The starting design was a 125-residue nanobody seated along a strand and neighboring loops of a bacterial AraC-type arabinose-binding/dimerisation domain-containing protein. All complexes were modeled, and the outcomes are predictions rather than measurements.

Target sequence: MPRLIEQPVIVKAAGNKPKQIEEFVGRVNSGDESISIARMVSPGGWVEPAQTPDFREMSVVLKGTLQVETREGICEVKAGQAIVLEPGEWVRYSTPDPDGAEYIAVCTPAFSPETVHRDEES

Starting nanobody: EVQLLESGGGEVQPGGSLRLSCAASGFLISSYVMSWYRQAPGKQREWVSTIYPNGKTYYAESVKGRFTISRDNAKNTLYLQMSSLRAEDTAVYYCAKGELILLSGNGYRVEIDYWGQGTLVTVKP

Predicted structure:
Amino acid sequence: MPRLIEQPVIVKAAGNKPKQIEEFVGRVNSGDESISIARMVSPGGWVEPAQTPDFREMSVVLKGTLQVETREGICEVKAGQAIVLEPGEWVRYSTPDPDGAEYIAVCTPAFSPETVHRDEES
Amino acid sequence: EVQLLESGGGEVQPGGSLRLSCAASGFLISSYVMSWYRQAPGKQREWVSTIYPNGKTYYAESVKGRFTISRDNAKNTLYLQMSSLRAEDTAVYYCAKGELILLSGNGYRVEIDYWGQGTLVTVKP
């Protein structure tokens, strides 16, 4: 039987500005642990702390530009493009466009805060 | 504009039952952590029960087995079914909207960002 996910769970991300995460599939909404699917709504000028995730993350940009900083430089992912980041890669995401960005993030295994390994800790 | 409007409070005899309702507007309760709190006269506000978006429920020890939190997503309404009521359950009961906050390295935290006005429950001696 197909399972309809009627609404996302709304999660707020930490960063220099508020960012809304809409999780449709994953640990906190559907209970799935093998994959997560979230719609990210990032404000203009948003920058997250750098991270080295234990999961593979695939992002497809729907609007605006997602900037992905790696050790090799900066990659810009524009609307209609996608990027795949392998586990263990150091990355820092940002959305410099004044109108922000909207993108779908898919993680395997499902996103979990314990597997993100951010550089900034208090 | 977010609004939380509690109702269903009143006077009840010991051992009786009441059902509290909290009509929400301005957001979908299915997308947030929803909770009940209560405050007895002269006491601190205390947590009673919580329901998460995935349907998991949690209860304070003092109410386990007697209170049931539930929701009707179609009516955007949160409920607290109270049974086996006792004098110590006398309090103003508050509906609360909680947001999940993603913490760096520490999982999730729930922050209450809006409180209802409260509804009084009085259990007669």
């Amino acid at each position: 039987m197909p399972r309809l996910i009627e609404q996302p769970v709304i999660v707020k991300a930490a960063g220099n500005k508020p960012k809304q995460i809409e999780e449709f599939v994953g640990r906190v909404n559907s209970g799935d642990e093998s994959i997560s699917i979230a719609r990210m709504v990032s404000p203009g000028g948003w920058v997250e702390p750098a991270q080295t995730p234990d999961f593979r993350e695939m992002s497809v940009v729907l609007k605006g530009t997602l900037q992905v900083e790696t050790r090799e430089g900066i990659c810009e992912v524009k609307a209609g493009q996608a990027i795949v980041l392998e586990p263990g890669e150091w990355v820092r995401y940002s959305t410099p466009d004044p109108d922000g960005a909207e993108y779908i993030a898919v993680c395997t295994p499902a996103f979990s805060p314990e597997t993100v390994h951010r550089d900034e800790e208090s | 504009e977010v609004q939380l409007l509690e109702s269903g409070g009143g006077e009840v005899q010991p051992g009786g039952s009441l059902r509290l309702s909290c009509a929400a507007s301005g957001f979908l309760i299915s997308s947030y952590v929803m909770s009940w709190y209560r405050q007895a006269p002269g006491k601190q506000r205390e947590w009673v029960s919580t329901i998460y978006p995935n349907g998991k429920t949690y209860y304070a020890e003092s109410v386990k087995g007697r209170f049931t939190i539930s929701r009707d997503n179609a009516k955007n309404t949160l409920y607290l079914q109270m049974s086996s009521l006792r004098a110590e359950d006398t309090a103003v009961y508050y509906c609360a909207k909680g947001e999940l906050i993603l913490l760096s390295g520490n999982g999730y935290r729930v922050e209450i960002d809006y409180w209802g006005q409260g509804t009084l429950v009085t259990v007669k001696p």

Numbering is sequential along each chain. In CDR1, S31 hydrogen-bonded to the backbone of target P8 and I10, while L28 and Y32 rested against target Q7 and I10. CDR2 met target V9, V28 and N29. In CDR3, L100 and L102 paired backbones with target K12, E99 formed a salt bridge with that lysine, and Y108 covered target V11, V28 and P113. Each round mutated the template, meaning the best design so far.

## Round 1: positions 99 and 107

E to D at position 99, with G to F at position 107, ranked worse. In CDR3, E99 had paired with target K12, and G107 had grazed target P113. The variant could not be placed reliably, so neither the shorter acid nor the added ring could be singled out.

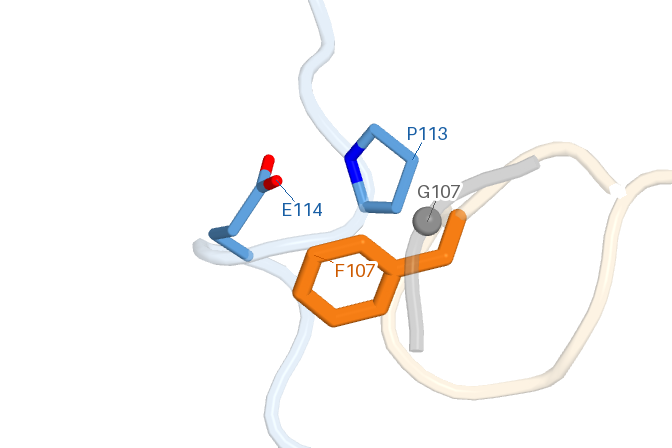
G to F at position 107 is overlaid on the earlier pose near target P113 and E114, with the old residue gray, the new orange and the target blue. Each close-up shows one of several predicted models, with close polar atoms joined by dashes; only those that persist from model to model count as bonds in the text.

## Round 2: positions 53 and 108

Predicted affinity was lower with P to L at position 53 and Y to R at position 108. Binder P53 had touched target V9, and Y108 had covered target V11, V28 and P113. A charge may suit that nonpolar patch poorly, but the mutations came together and gave no dependable pose.

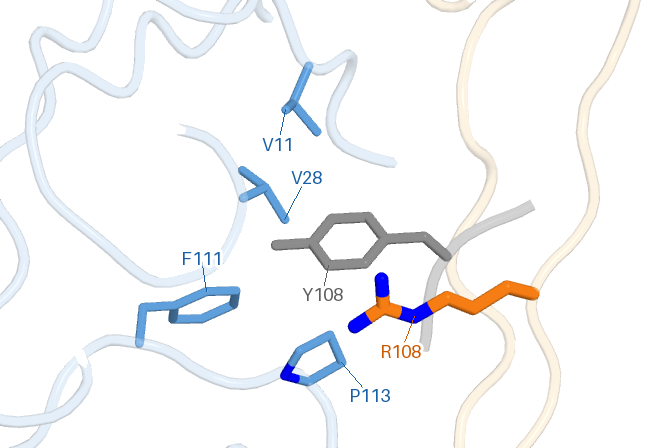
Y to R at position 108 is overlaid on the earlier pose beside target V11, V28 and P113.

## Round 3: positions 99 and 102

E to S at position 99 plus L to W at position 102 was predicted to impair binding. Serine cannot form the salt bridge to target K12, and tryptophan may have been too large where leucine met target F111 and P113. The binding mode was uncertain, leaving the cause open.

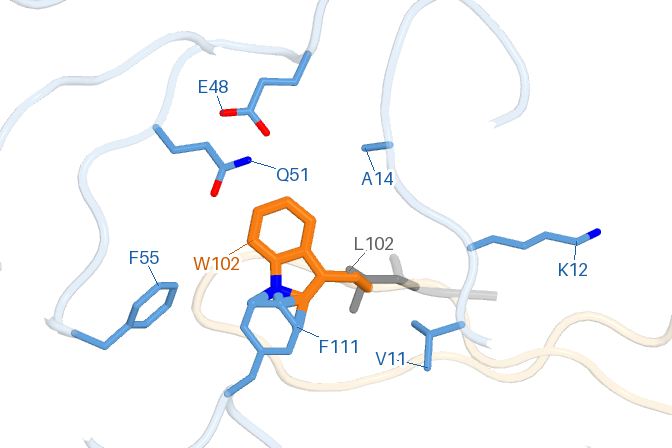
L to W at position 102 is shown with target K12, A14 and F111.

## Round 4: position 31

S to T at position 31 was predicted to be deleterious. The serine had hydrogen-bonded to the backbone of target P8 and I10. No reliable pose emerged with threonine, whose extra methyl group may have crowded this close approach.

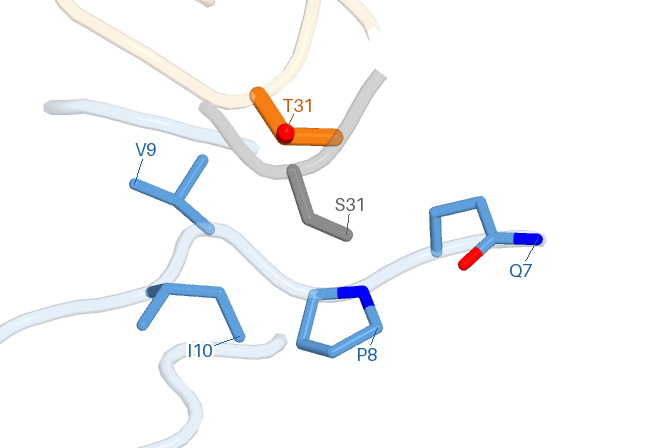
S to T at position 31 appears beside target Q7 through I10.

## Round 5: positions 101 and 103

I to N at position 101 with L to W at position 103 was predicted to be neutral. Asparagine kept the contact with target K12, and tryptophan reached target A14 and G15, where leucine had lacked a steady partner. Binder L102 also gained target V11. The added contacts brought no net predicted benefit, and the starting design remained the template.

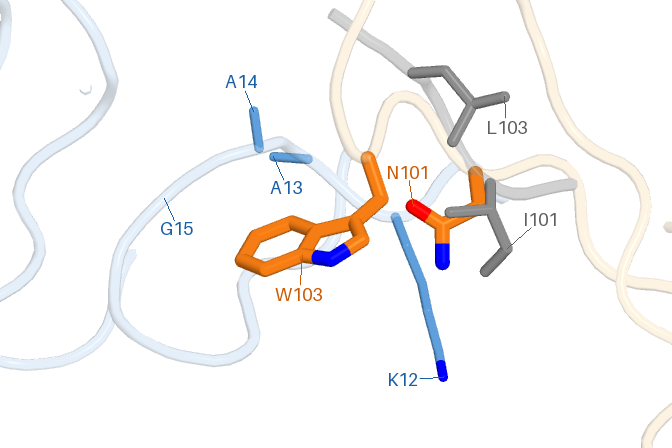
I to N at position 101 and L to W at position 103 are shown with target K12 through G15.

## Round 6: position 104

S to F at position 104 was predicted to improve binding. This CDR3 serine had only brushed target R118, whereas phenylalanine lay against target P49. Aromatic rings pack well on proline, which plausibly explains the gain. F104 entered the template.

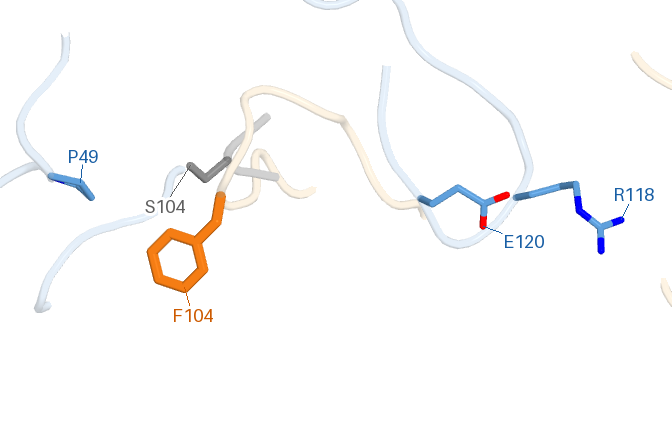
S to F at position 104 is drawn with target P49, R118 and E120.

## Round 7: positions 31 and 32

S to E at position 31 and Y to T at position 32 together ranked far worse. The original pair had held target P8 and I10, and the variant had no trustworthy placement. Glutamate may have crowded the target backbone, while threonine offered less surface to cover target I10.

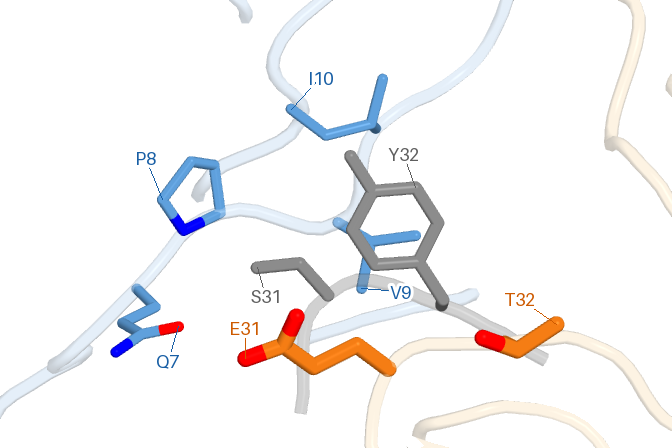
S to E at position 31 and Y to T at position 32 appear alongside target Q7 through I10.

## Round 8: positions 100 and 108

With L to I at position 100 and Y to F at position 108, the design was expected to be a weaker binder. Both original residues had contacted target V11, and binder Y108 also met target V28, P113 and T115. Branching beside the backbone bond to target K12, or loss of the hydroxyl, could have mattered, but the pose was unresolved.

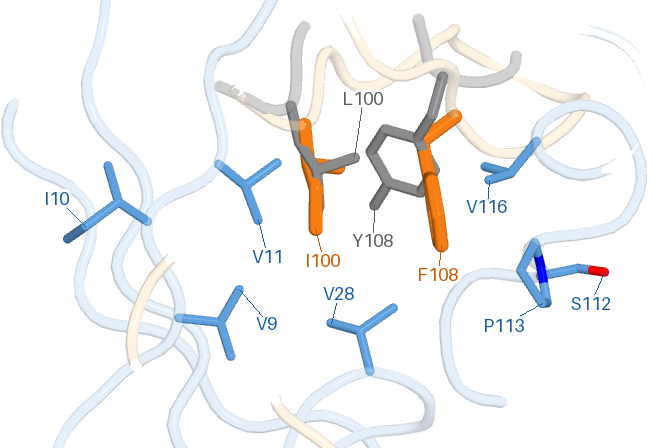
L to I at position 100 and Y to F at position 108 are shown with target V11, V28 and P113.

## Round 9: positions 106 and 108

Predicted affinity was much lower for N to G at position 106 combined with Y to F at position 108. Binder N106 had only skimmed target P113, but glycine might have loosened CDR3. The model again gave no reliable placement. Sharing F108 with round 8 cast suspicion on that mutation without isolating it.

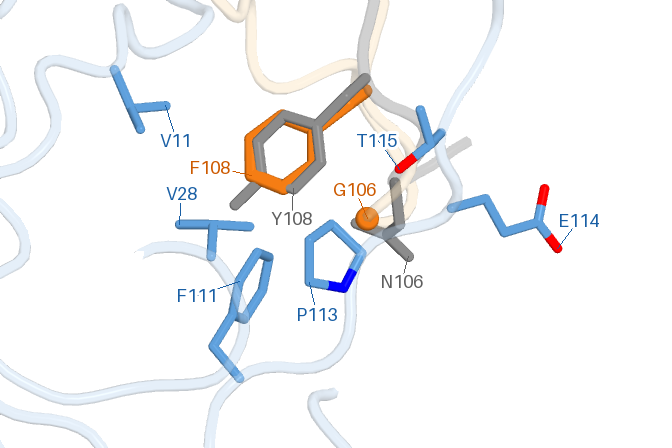
N to G at position 106 and Y to F at position 108 appear with target V11, V28, P113 and T115.

## Round 10: positions 52 and 103

Y to W at position 52 with L to G at position 103 ranked better. In CDR2, tyrosine had contacted target H117, whereas tryptophan lay against target V28. Glycine made only glancing contact with target A14 and R118. The pose shifted, bringing binder L102 onto target R118 and binder F104 onto target E121. Broader nonpolar packing, a freer loop or both may have helped, and both mutations were carried forward.

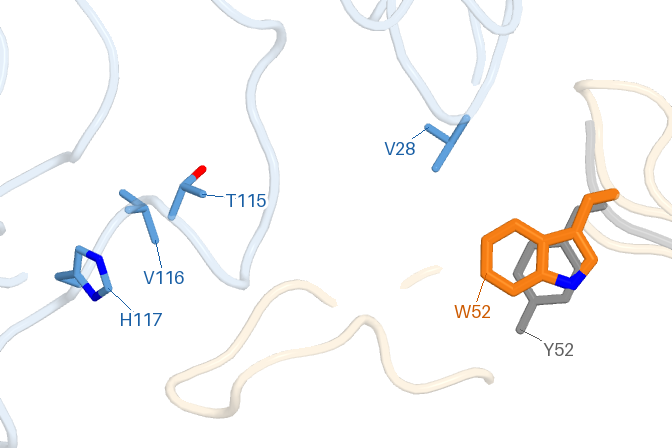
Y to W at position 52 is shown with target V28 and H117.

## Round 11: positions 28 and 30

L to I at position 28 and S to G at position 30 were jointly predicted to be beneficial. Isoleucine kept leucine's contact with target Q7, and glycine, like serine, scarcely reached target Q7 and N29. The contacts did not explain the gain. Both CDR1 mutations joined the template.

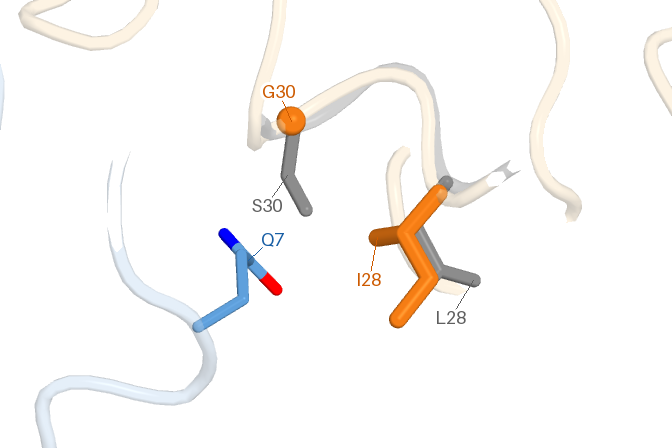
L to I at position 28 and S to G at position 30 are drawn near target Q7.

## Round 12: positions 100 and 103

L to V at position 100 plus G to K at position 103 was predicted to impair binding. Valine retained target V11 and the backbone bond to target K12, while lysine found no steady partner. Although binder F104 gained target R118, thinner packing or an unpaired charge may have outweighed it.

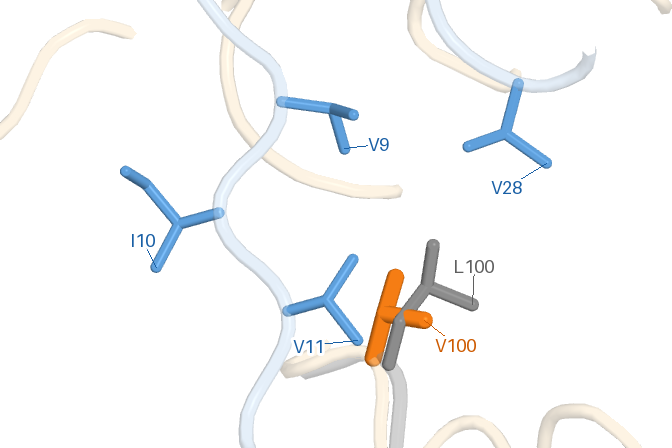
L to V at position 100 appears with target V11 and V28.

## Round 13: position 31

S to Y at position 31 was expected to give a much weaker binder. The serine's hydrogen bonds to target P8 and I10 gave way to an uncertain pose. Taken with threonine and glutamate, this suggested little room for anything larger than serine.

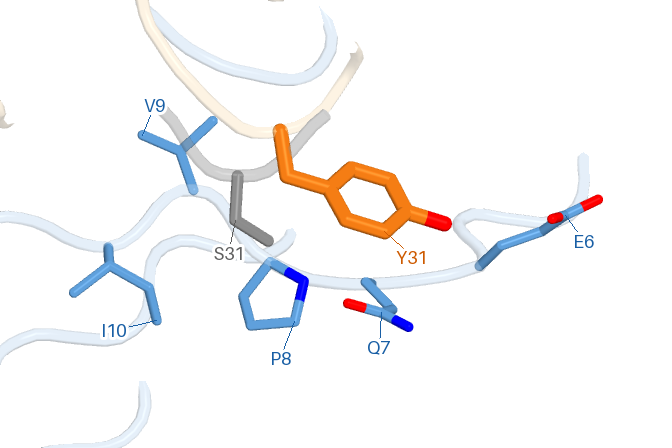
S to Y at position 31 is shown along target E6 through I10.

## Round 14: position 99

Predicted affinity was higher with E to V at position 99. Valine gave up the salt bridge but still lay against target K12, while binder L100 gained target V28 and binder N106 gained target E114. The charge therefore seemed dispensable. Unlike the aspartate and serine tried in earlier pairs, valine favors an extended backbone and may suit lysine's hydrocarbon stem. V99 was kept.

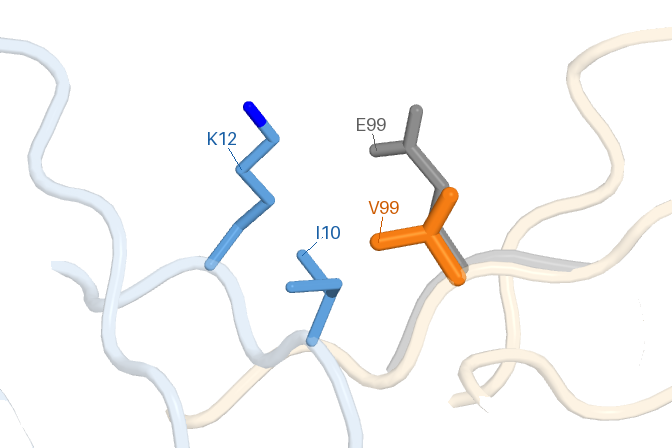
E to V at position 99 is drawn beside target I10 and K12.

## Round 15: position 107

G to L at position 107 ranked worse. Glycine had grazed target P113, and leucine made only marginal contact with target P113 and E114. The contacts offered little explanation, though a loop shape that prefers glycine would fit round 1 as well.

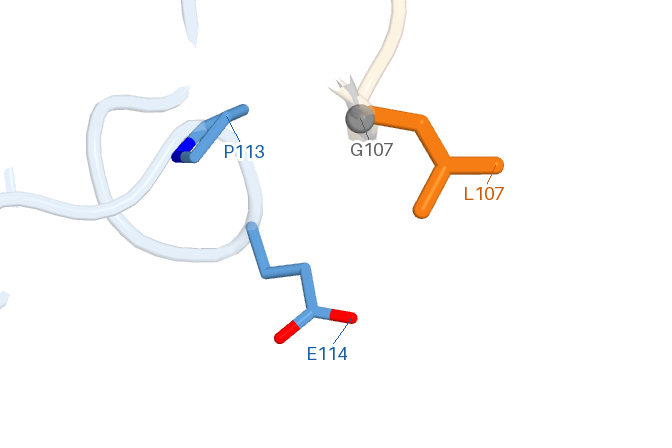
G to L at position 107 appears near target P113 and E114.

## Round 16: position 53

P to I at position 53 was predicted to be strongly deleterious. Isoleucine still touched target V9, but binder W52 lost target V28, and binder N54 lost its hydrogen bonds to target R27 and V28. A new hydrogen bond from the binder's G107 backbone to target E114 did not compensate. Proline probably held CDR2 in shape, consistent with round 2, and the template was unchanged.

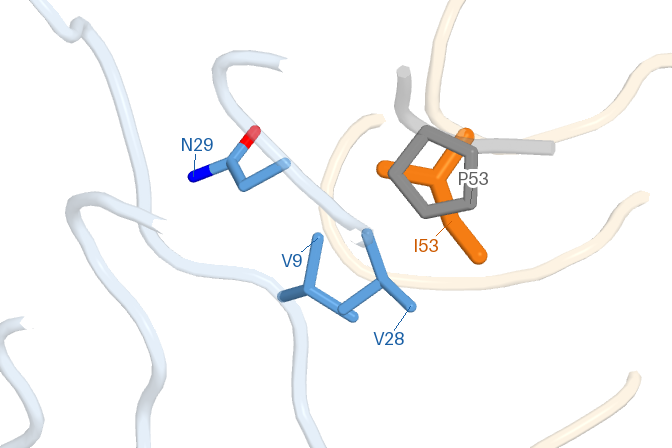
P to I at position 53 is shown with target V9, V28 and N29.

## The final design

The template from round 14 was best overall and ranked far better than the start. It carried I28, G30, W52, V99, G103 and F104, and its modeled interface was confident.

Final sequence: EVQLLESGGGEVQPGGSLRLSCAASGFIIGSYVMSWYRQAPGKQREWVSTIWPNGKTYYAESVKGRFTISRDNAKNTLYLQMSSLRAEDTAVYYCAKGVLILGFGNGYRVEIDYWGQGTLVTVKP

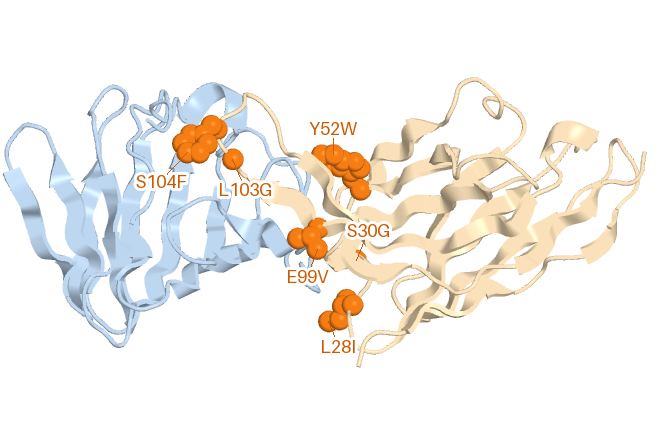
The final complex shows the target in pale blue and the binder in pale orange, with side chains changed from the start as orange spheres.

## What this target wants

The predictions favored a binder that hydrogen-bonded to the target backbone: S31 to target P8 and I10, N54 to target R27 and V28, L100 to target K12, and L102 to target K12 and A14. Around those bonds they favored nonpolar packing, with binder L100 and Y108 over target V11 and V28, valine at 99 against target K12, and phenylalanine at 104 against target P49 and D119 through E121. Binder W52, G103, I28 and G30 were supported only as members of pairs.

The predictions argued against enlarging binder S31, replacing P53 or adding bulk at G107. Mutations at binder Y32, L100, L102, N106 and Y108 also ranked worse, though always alongside another change. Overall, they favored preserving the backbone fit and the loop residues that appeared to support it over simply adding contacts or keeping a salt bridge.